An antibody approaching this site must handle charge and grease at once. The target, a 4'-phosphopantetheinyl transferase superfamily protein from Myxococcota, presents a helix studded with arginines close to both hydrophobic side chains and carboxylates. Pairing charges can pay, but burying them means stripping away their water.

The target sequence is: MSLAGVGGLGLDVVGLSRFERLLARSPAFAERYFTPQERHRCRAAARPSDAFATTFAVKEAWLKALGVGVLDGIALEELDVVLDRHHATIHTAGGAAARQGARVSMAAWARDHERAWAVVVLV

The starting antibody Fv is: VH: EVQLVESGAEVKKPGSSVKVSCKASGGTYRYYDDTWVRQAPGQGLEWVGGFITELGEANYAQKFQGRVTITADESTSTAYMELTSLTSEDTAVYYCARELDNADTSEVPWGQGTLVTVSS VL: DIQLTQSPSSLSASVGDRVTITCQASQDIYKTLNWYQQKPGKAPNLLIYDADRLQTGVPSRFRGSGSGTDFTFTISSLQPEDIATYYCQQDLKYPDTFGQGTRLEIK

The predicted pose of the binder on its target:
């Protein structure tokens, strides 16, 4: 299939049990990799750690769509992800916005009791 | 399908150091948590420390603080636990384990254990 | 530090018996409790994670339950190969901690 206009594609999966423990073991992790608005929304969710894990999977999928890694951690603070049913909206700022350029992100996610999955397409 | 193979048994003198390796093979993953546990002869399991790749940081049990260093070399897929200023009380089998970021349901693999004997 | 207390410290049972081991945490750990089996000379083997989830390949005679501070591990029908020491472990907060272990023997 030809995807005319696609400027990037990224997929990610995050284990929920491990991510819950990561958040509990390192309070600084949430401060480092999530915006204040994301933390607020995730903490208000029915299952906060699952919301955090899903948000992180979307951020990682965005990085993969651009061909960069999480070791560039600066980019993650410049992404604000809003989850909605099975889709997500990714707001970019600073260097992340510059790297995405004129492209528009489209994101989707799914979750079961073990994992969160995310896909990001840049068009 | 990740397998962990630890380095061979070691006999050490008091006051020396040991560095146990744990080589991972197989699997597809980006991040992981390494855990190091030891067991002295006839004793229970004791957590030595762990390493979280997303933070690039290690955490150690208080009794080992200042004597232990846990690291990972991604180019060789090998984790290391180095323990310094050894005493006979450090005689134990040292185990490594690795939990993967993608929640592979079969996968908290353990190494086979490395016996470290410290004798005067 | 979160302390884990196992009961009993040891027990003997016959093949086919129901075996129950308990683990009590010093503070709320939700469902973040694992059960390990260790046979002499072998690495610990994870049987149950998150209090009640069976690890892949573990026989269904093994079962875990509980949440908060009180946890139970059960073998519904003891088999000869189940001779081992069993440990509970929490990995919610550093330092990870283990129960003192329960030595299980066959009569």
């Amino acid at each position: 299939m030809s995807l005319a206009g696609v400027g990037g594609l990224g997929l990610d999966v995050v284990g929920l049990s491990r991510f819950e423990r990561l958040l509990a073991r390192s309070p600084a992790f949430a401060e480092r990799y999530f915006t204040p608005q994301e933390r607020h929304r995730c903490r208000a969710a029915a299952r906060p750690s699952d919301a955090f894990a899903t948000t992180f999977a979307v951020k990682e999928a965005w990085l993969k769509a651009l061909g960069v890694g999480v070791l560039d951690g600066i980019a993650l603070e410049e992404l604000d992800v809003v989850l909605d049913r099975h889709h997500a909206t990714i707001h970019t700022a600073g260097g992340a916005a510059a790297r995405q350029g004129a492209r528009v992100s489209m994101a989707a996610w799914a979750r079961d009791h073990e994992r969160a999955w995310a896909v990001v397409v840049l068009v | 399908e990740v397998q962990l193979v630890e380095s061979g048994a070691e006999v050490k003198k008091p006051g020396s150091s040991v560095k146990v390796s744990c080589k991972a093979s197989g699997g597809t993953y980006r991040y992981y948590d390494d855990t190091w546990v030891r067991q002295a002869p006839g004793q229970g399991l004791e957590w030595v420390g762990g390493f979280i790749t997303e933070l690039g940081e290690a955490n150690y049990a208080q009794k080992f603080q200042g004597r232990v260093t846990i690291t990972a070399d991604e180019s060789t897929s090998t984790a290391y636990m180095e323990l310094t200023s050894l005493t006979s009380e450090d005689t134990a089998v040292y185990y490594c384990a690795r939990e993967l970021d993608n929640a592979d349901t079969s996968e908290v693999p353990w190494g086979q254990g490395t016996l470290v004997t410290v004798s005067s | 530090d979160i302390q884990l207390t196992q009961s009993p410290s040891s027990l003997s049972a016959s093949v086919g018996d129901r075996v129950t081991i308990t683990c009590q945490a010093s503070q709320d750990i939700y469902k973040t409790l694992n059960w390990y089996q260790q046979k002499p000379g072998k690495a610990p083997n994870l049987l149950i994670y998150d209090a009640d989830r069976l690890q892949t390949g573990v026989p269904s005679r093994f079962r875990g339950s509980g949440s908060g501070t009180d946890f139970t591990f059960t073998i519904s029908s003891l088999q000869p190969e189940d001779i081992a020491t069993y440990y509970c472990q929490q990995d919610l907060k550093y330092p990870d901690t283990f129960g003192q272990g329960t030595r299980l023997e066959i009569k």

Residues are numbered sequentially along each chain, not by an antibody scheme. Binder residues are marked heavy or light, and unmarked ones belong to the target. All structures and binding effects here are computed predictions; nothing is measured. Each variant is compared with the parent, the best design up to that point.

We begin with heavy Y32E in CDR-H1 and heavy N102Y in CDR-H3. The old tyrosine only grazes Arg18, while the asparagine brushes Val13, Gly15 and Arg115. The variant ranks far worse and is dropped. It has no reliable pose from which to read contacts, but the result suggests that a residue can matter while touching little.

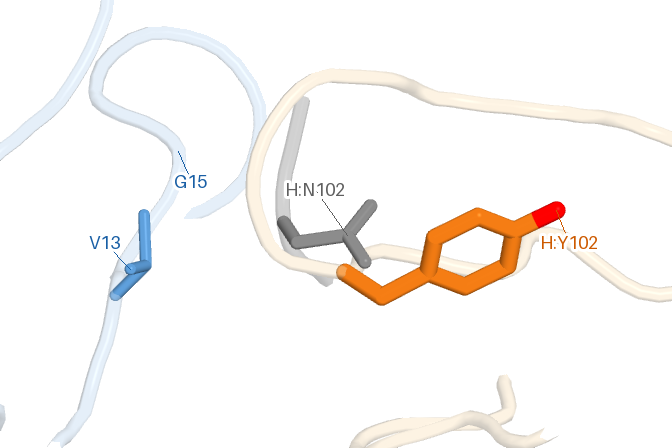
Heavy N102Y is shown near target Val13 and Gly15, with the old side chain gray, the new one orange and target residues blue. These views use one predicted model apiece and draw its polar contacts as dashes; the description keeps to bonds found in a majority of the models.

Heavy D101L in CDR-H3 is paired with light L92D in CDR-L3. The aspartate makes a backbone-to-backbone hydrogen bond with Gly15, and the leucine rests against Ala24. By the score the pair is far inferior, so the parent stays. The complex cannot be placed with confidence. Removing an acid near the arginines could be costly, as could putting one against a methyl group.

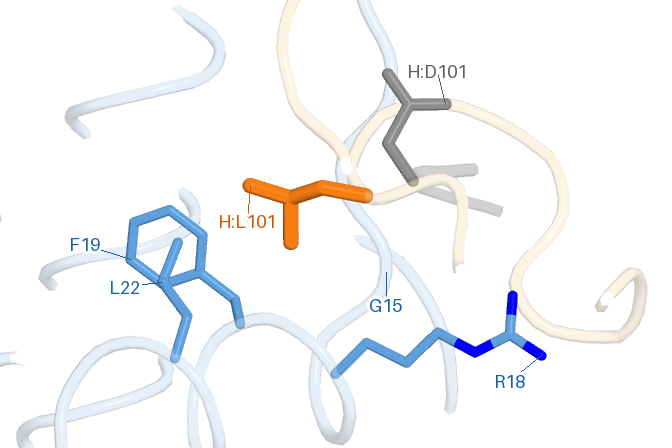
Heavy D101L is shown with target Gly15, Arg18, Phe19 and Leu22.

Heavy Y32F removes a hydroxyl from the ring that grazes Arg18, and light R53I replaces the CDR-L2 arginine that forms a salt bridge with Glu114. The substitutions are expected to hurt greatly, and neither is kept. Again there is no dependable pose. Isoleucine cannot pair with a carboxylate, but the tyrosine is also missing, as in the first variant.

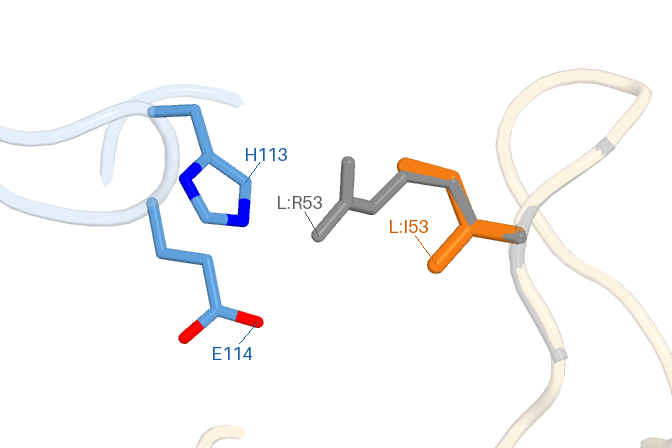
Light R53I, with the variant laid onto the earlier design's pose, is shown beside target His113 and Glu114.

Light R53S alters the same partner of Glu114, now alongside heavy Y31R. This CDR-H1 tyrosine lies against Phe56, Glu60 and Val70 and hydrogen-bonds to Glu60. The modelled interface deteriorates, and the parent is retained. The serine finds no lasting contact. Heavy Arg31 pairs with Asp12 and bonds to the Val13 backbone, but gives up the ring's packing and approaches the like charge of Arg18. The new salt bridge apparently fails to cover these losses.

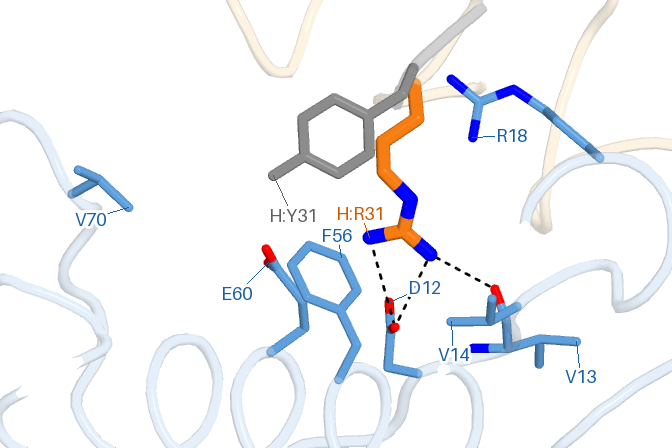
Heavy Y31R is shown among target Asp12, Val13, Arg18, Phe56, Glu60 and Val70.

Heavy L55V shortens a CDR-H2 residue lying against Ser26 and Phe29, while light Y30H changes a CDR-L1 residue with no consistent target contact. This variant ranks better and becomes the parent. The valine still covers Phe29, and the histidine has no stable partner in this model. Heavy Glu57 gains a hydrogen bond to Ser26, perhaps because the smaller valine leaves room, although heavy Asp33 loses its salt bridge to Arg25 and its packing against Arg18.

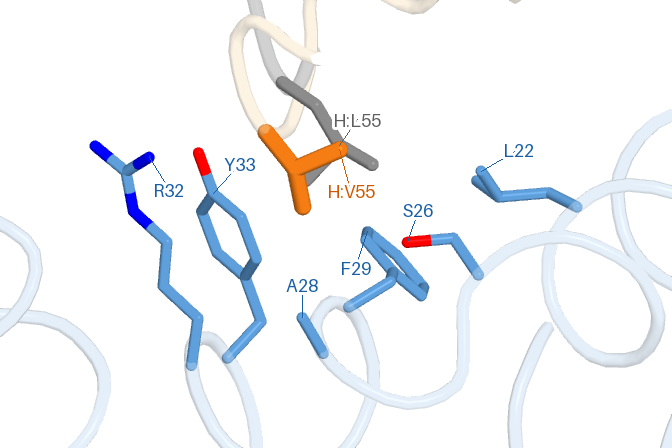
Heavy L55V is shown with target Leu22, Ser26, Phe29 and their neighbours.

Now take heavy E54M with light T32S. The CDR-H2 glutamate pairs with Arg18, lies against Leu22 and Phe29, and has a backbone hydrogen bond with Tyr33; the CDR-L1 threonine leans on Arg21. The modelled interface improves, and both substitutions are carried forward. Methionine nestles against Phe29, Tyr33 and Phe56, with backbone hydrogen bonds to Arg32 and Tyr33. Serine keeps the Arg21 contact, and heavy Asp101 now packs against Arg18. A flexible nonpolar chain plausibly suits this aromatic cluster better than a charge, even one with a partner, though the serine may contribute.

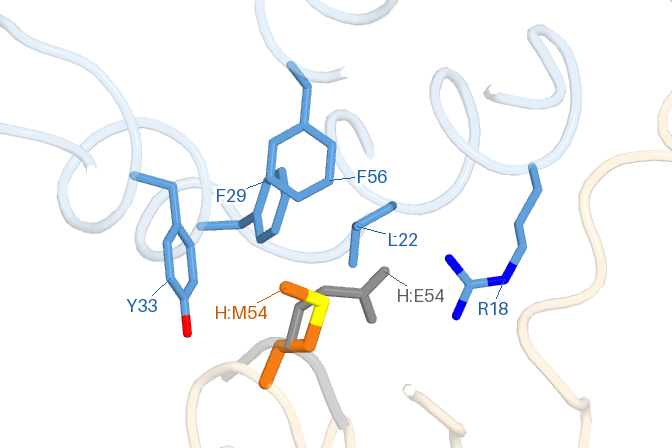
Heavy E54M is shown with target Arg18, Leu22, Phe29, Tyr33 and Phe56.

Heavy T53Q lengthens a CDR-H2 residue that makes no regular contact, and heavy D104N neutralizes a CDR-H3 aspartate that pairs with Arg115 in the current parent. The result is superior by the score and is adopted as the parent. Glutamine just reaches Leu71, and asparagine only skims Arg115. With a salt bridge lost and little gained, the contacts do not explain the improvement.

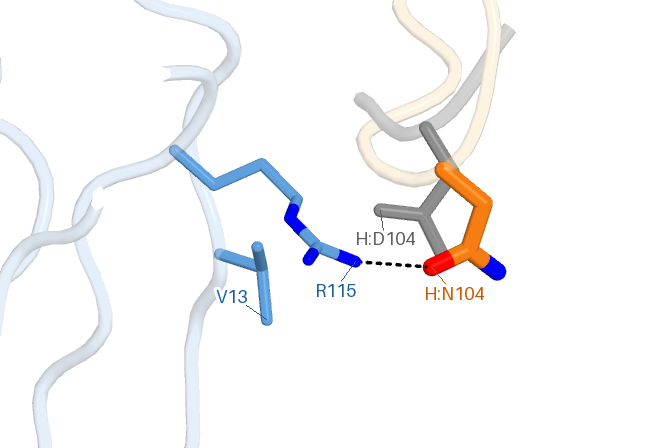
Heavy D104N is shown beside target Val13 and Arg115.

Heavy Y31R returns, this time with heavy M54L. The tyrosine sits on Phe56, Glu60 and Val70, and the methionine on Phe29, Tyr33 and Phe56. Together the substitutions are expected to hurt, and they are discarded. Arginine forms salt bridges with both Asp12 and Glu60. Leucine keeps the backbone bond with Tyr33 but packs only against Phe29. Neither now covers Phe56, which suggests that added ion pairs are a poor exchange for this packing.

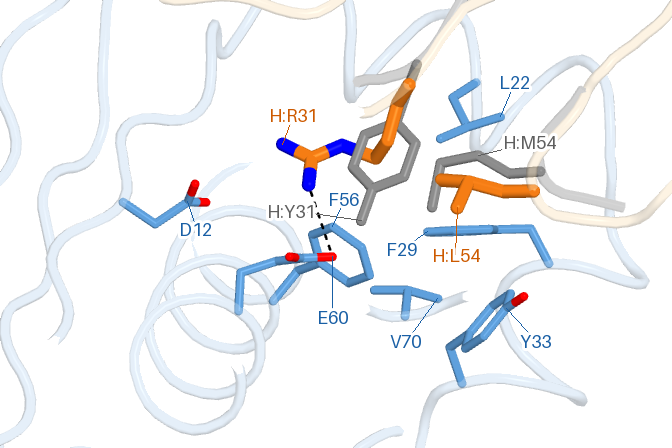
Heavy M54L and Y31R are shown with target Asp12, Phe29, Tyr33, Phe56, Glu60 and Val70.

Heavy R30I and light R53Y each replace an arginine. The first, in CDR-H1, bridges Asp12 and Glu60 despite lying near the positive Lys64; the second packs and pairs with Glu114. The variant ranks worse, leaving the parent in place. Isoleucine loses touch with the target, while tyrosine packs against His113 and Glu114 and hydrogen-bonds to His113. Those contacts probably cannot compensate for leaving the target's acids without these counter-charges.

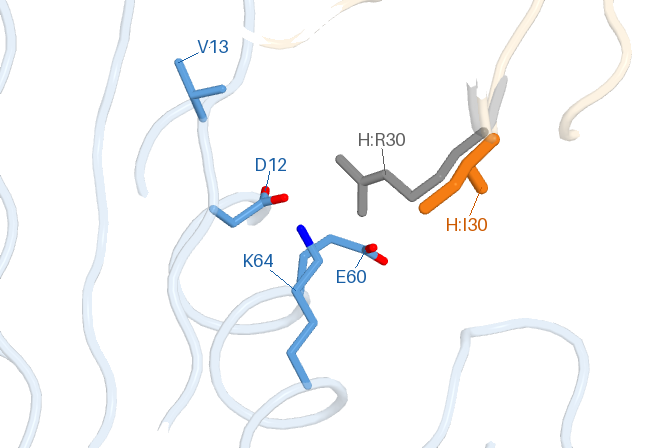
Heavy R30I is shown with target Asp12, Val13, Glu60 and Lys64.

Light D91W and light D96T remove two acids from CDR-L3. The first packs and pairs with Arg21 and has a backbone hydrogen bond with Arg25; the second forms a salt bridge with Arg25. The variant ranks about level with the parent and is not adopted. Tryptophan retains the packing and the backbone bond, while threonine hardly reaches Arg25. Meanwhile light Asp50 pairs with Arg21 and heavy Glu99 with Arg25. Neighbouring acids seem able to take over, which may explain the tolerance.

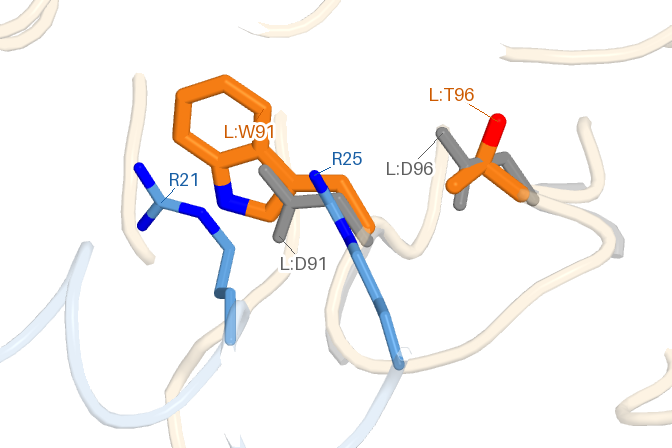
Light D91W and D96T are shown with target Arg21 and Arg25.

Heavy R30Y and heavy Y31K reverse the order of base and ring in CDR-H1, where arginine binds Asp12 and Glu60 and tyrosine covers Phe56, Glu60 and Val70. This arrangement is inferior by the score and is set aside. The new tyrosine holds no contact, and the lysine merely brushes Phe56 and Glu60. Similar chemistry in a different order does not appear to reach the same partners.

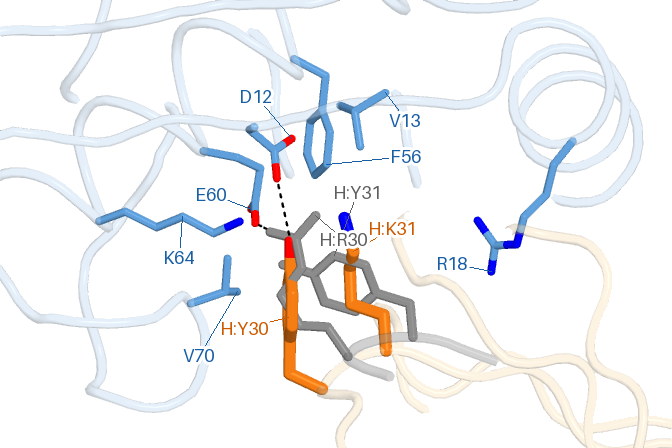
Heavy R30Y and Y31K are shown with target Asp12, Phe56, Glu60, Lys64 and Val70.

Light L92F and light D96Y put two rings into CDR-L3. The leucine lightly touches Arg21, Ala24 and Arg25, and the aspartate pairs with Arg25. The modelled interface deteriorates sharply, so the parent stands. Phenylalanine makes only glancing contact, while tyrosine packs and hydrogen-bonds with Arg25. Light Asp91 loses its backbone bond to Arg25, and heavy Ile52 leaves Leu22. Since the earlier variant tolerated losing light Asp96, added bulk is a likelier cause than lost charge.

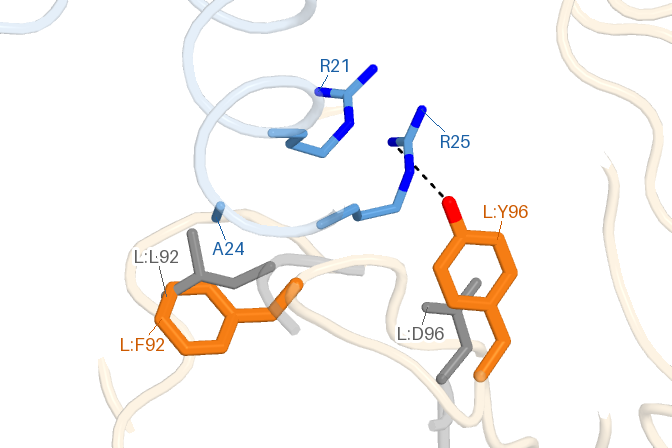
Light L92F and D96Y are shown with target Arg21, Ala24 and Arg25.

Heavy I52E replaces a CDR-H2 side chain packed against Leu22 and Arg25, and light K93D reverses a CDR-L3 charge that has no settled partner. The variant ranks far worse and is rejected. Glutamate hydrogen-bonds to Ser26 in place of the old packing, and aspartate only grazes Arg25. Heavy Glu57 loses Ser26, and heavy Tyr31 loses Phe56. Even beside an arginine-rich helix, an acid probably makes a poor replacement for a side chain that covers leucine.

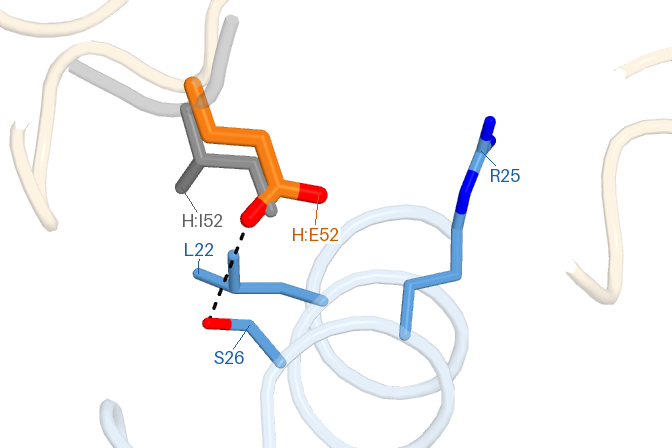
Heavy I52E is shown with target Leu22, Arg25 and Ser26.

Heavy Y31N shrinks the residue covering Phe56, Glu60 and Val70, while light Y94F removes the hydroxyl from a CDR-L3 ring lying on Arg25. The pair is expected to hurt badly and is not kept. Phenylalanine preserves the Arg25 packing, but asparagine scarcely touches Arg18 and Glu60, and heavy Arg30 loses Asp12. The contacts point toward the heavy substitution, without clearing the light one.

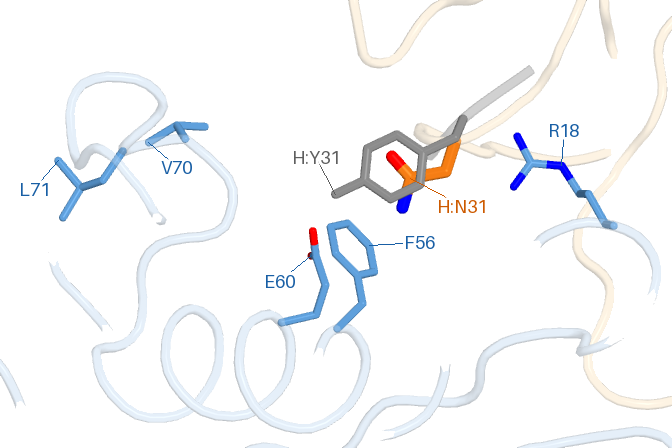
Heavy Y31N is shown with target Arg18, Phe56, Glu60, Val70 and Leu71.

Heavy D33W replaces the CDR-H1 acid paired with Arg18, and light Y94S takes the ring away from Arg25. By the score this variant is far inferior, and the parent is unchanged. Tryptophan packs against Arg21 and Leu22, while serine makes little contact with Arg25. Heavy Arg30 loses Asp12 and heavy Tyr31 loses Phe56, so the large indole may be displacing its own loop, on top of the packing lost in the light chain.

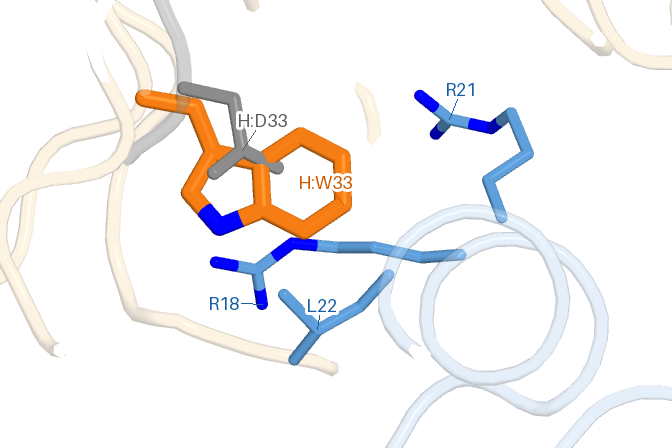
Heavy D33W is shown with target Arg18, Arg21 and Leu22.

Heavy V55A trims the residue on Phe29, and light Y94L makes the residue on Arg25 aliphatic. The modelled interface deteriorates, and both are dropped. Leucine still packs against Arg25, but alanine leaves Phe29 and only brushes Ser26 and Arg32. Heavy Met54 also trades its packing on Tyr33 for Leu22. Valine may be about as small as heavy position 55 can go while still reaching the aromatic ring.

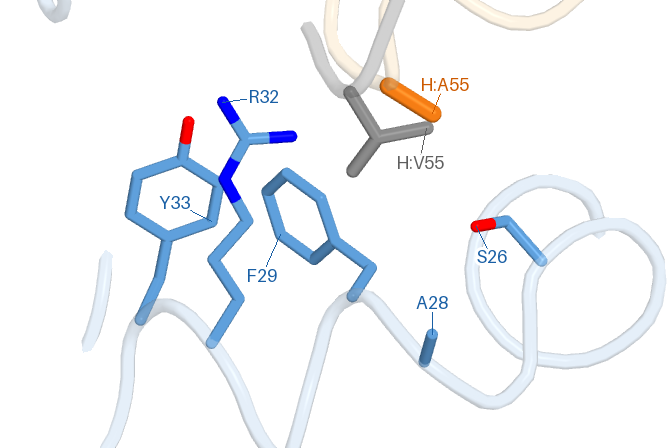
Heavy V55A is shown with target Ser26, Ala28, Phe29, Arg32 and Tyr33.

Heavy R30K and heavy Y32F are both conservative, affecting the arginine that bridges Asp12 and Glu60 and the tyrosine that grazes Arg18. The variant ranks far worse, and the parent is kept. Lysine pairs with Glu60 alone, phenylalanine has no persistent contact, and heavy Tyr31 stops packing against Glu60. A broad guanidinium group probably spans two acids more easily than an amine does. The missing hydroxyl may also matter to the loop's shape, though the contacts do not show this.

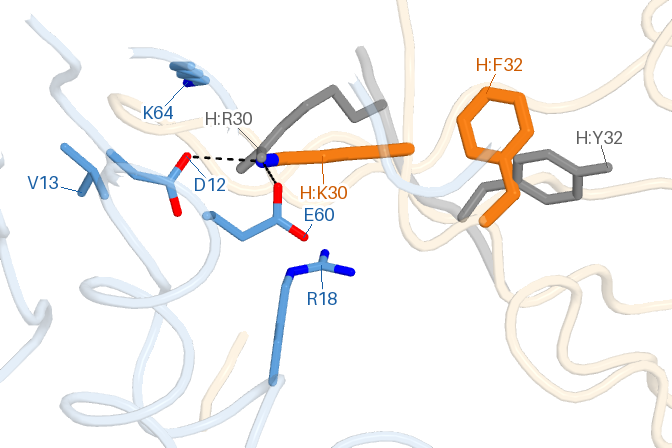
Heavy R30K and Y32F are shown with target Asp12, Arg18, Glu60 and Lys64.

The best design overall carries heavy T53Q, E54M, L55V and D104N with light Y30H and T32S. It ranks far better than the start, and its interface is predicted with confidence.

Its sequence is: VH: EVQLVESGAEVKKPGSSVKVSCKASGGTYRYYDDTWVRQAPGQGLEWVGGFIQMVGEANYAQKFQGRVTITADESTSTAYMELTSLTSEDTAVYYCARELDNANTSEVPWGQGTLVTVSS VL: DIQLTQSPSSLSASVGDRVTITCQASQDIHKSLNWYQQKPGKAPNLLIYDADRLQTGVPSRFRGSGSGTDFTFTISSLQPEDIATYYCQQDLKYPDTFGQGTRLEIK

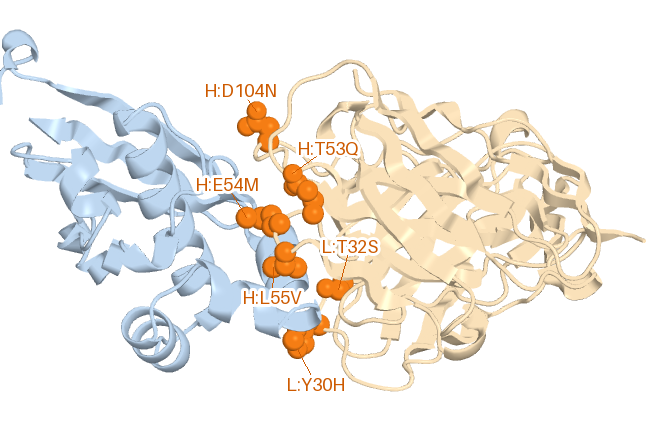
The whole final complex is shown with the target pale blue, the binder pale orange and the side chains that differ from the start as orange spheres.

What, then, does this target want? Because substitutions came in pairs, preferences at single positions remain inferences. The predictions favor nonpolar cover for Leu22, Phe29, Tyr33 and Phe56, supplied by isoleucine at heavy 52, methionine at heavy 54 and valine at heavy 55. They favor arginine at heavy 30 to span Asp12 and Glu60, and tyrosine at heavy 31 to cover Phe56 and Val70 while bonding to Glu60. Light 53 is best left as an arginine facing Glu114.

Around Arg18, Arg21 and Arg25, the models favor a set of acids, here heavy Asp33 and Glu99 and light Asp91 and Asp96, with tyrosine at light 94 lying on Arg25. The two light acids appear replaceable when neighbours can step in. The predictions argue against putting charge in place of hydrophobic packing, against crowding heavy 33 or the light 92 and 96 pair with rings, and against changing heavy Tyr32, since every variant that does so ranks far worse despite how little that residue touches.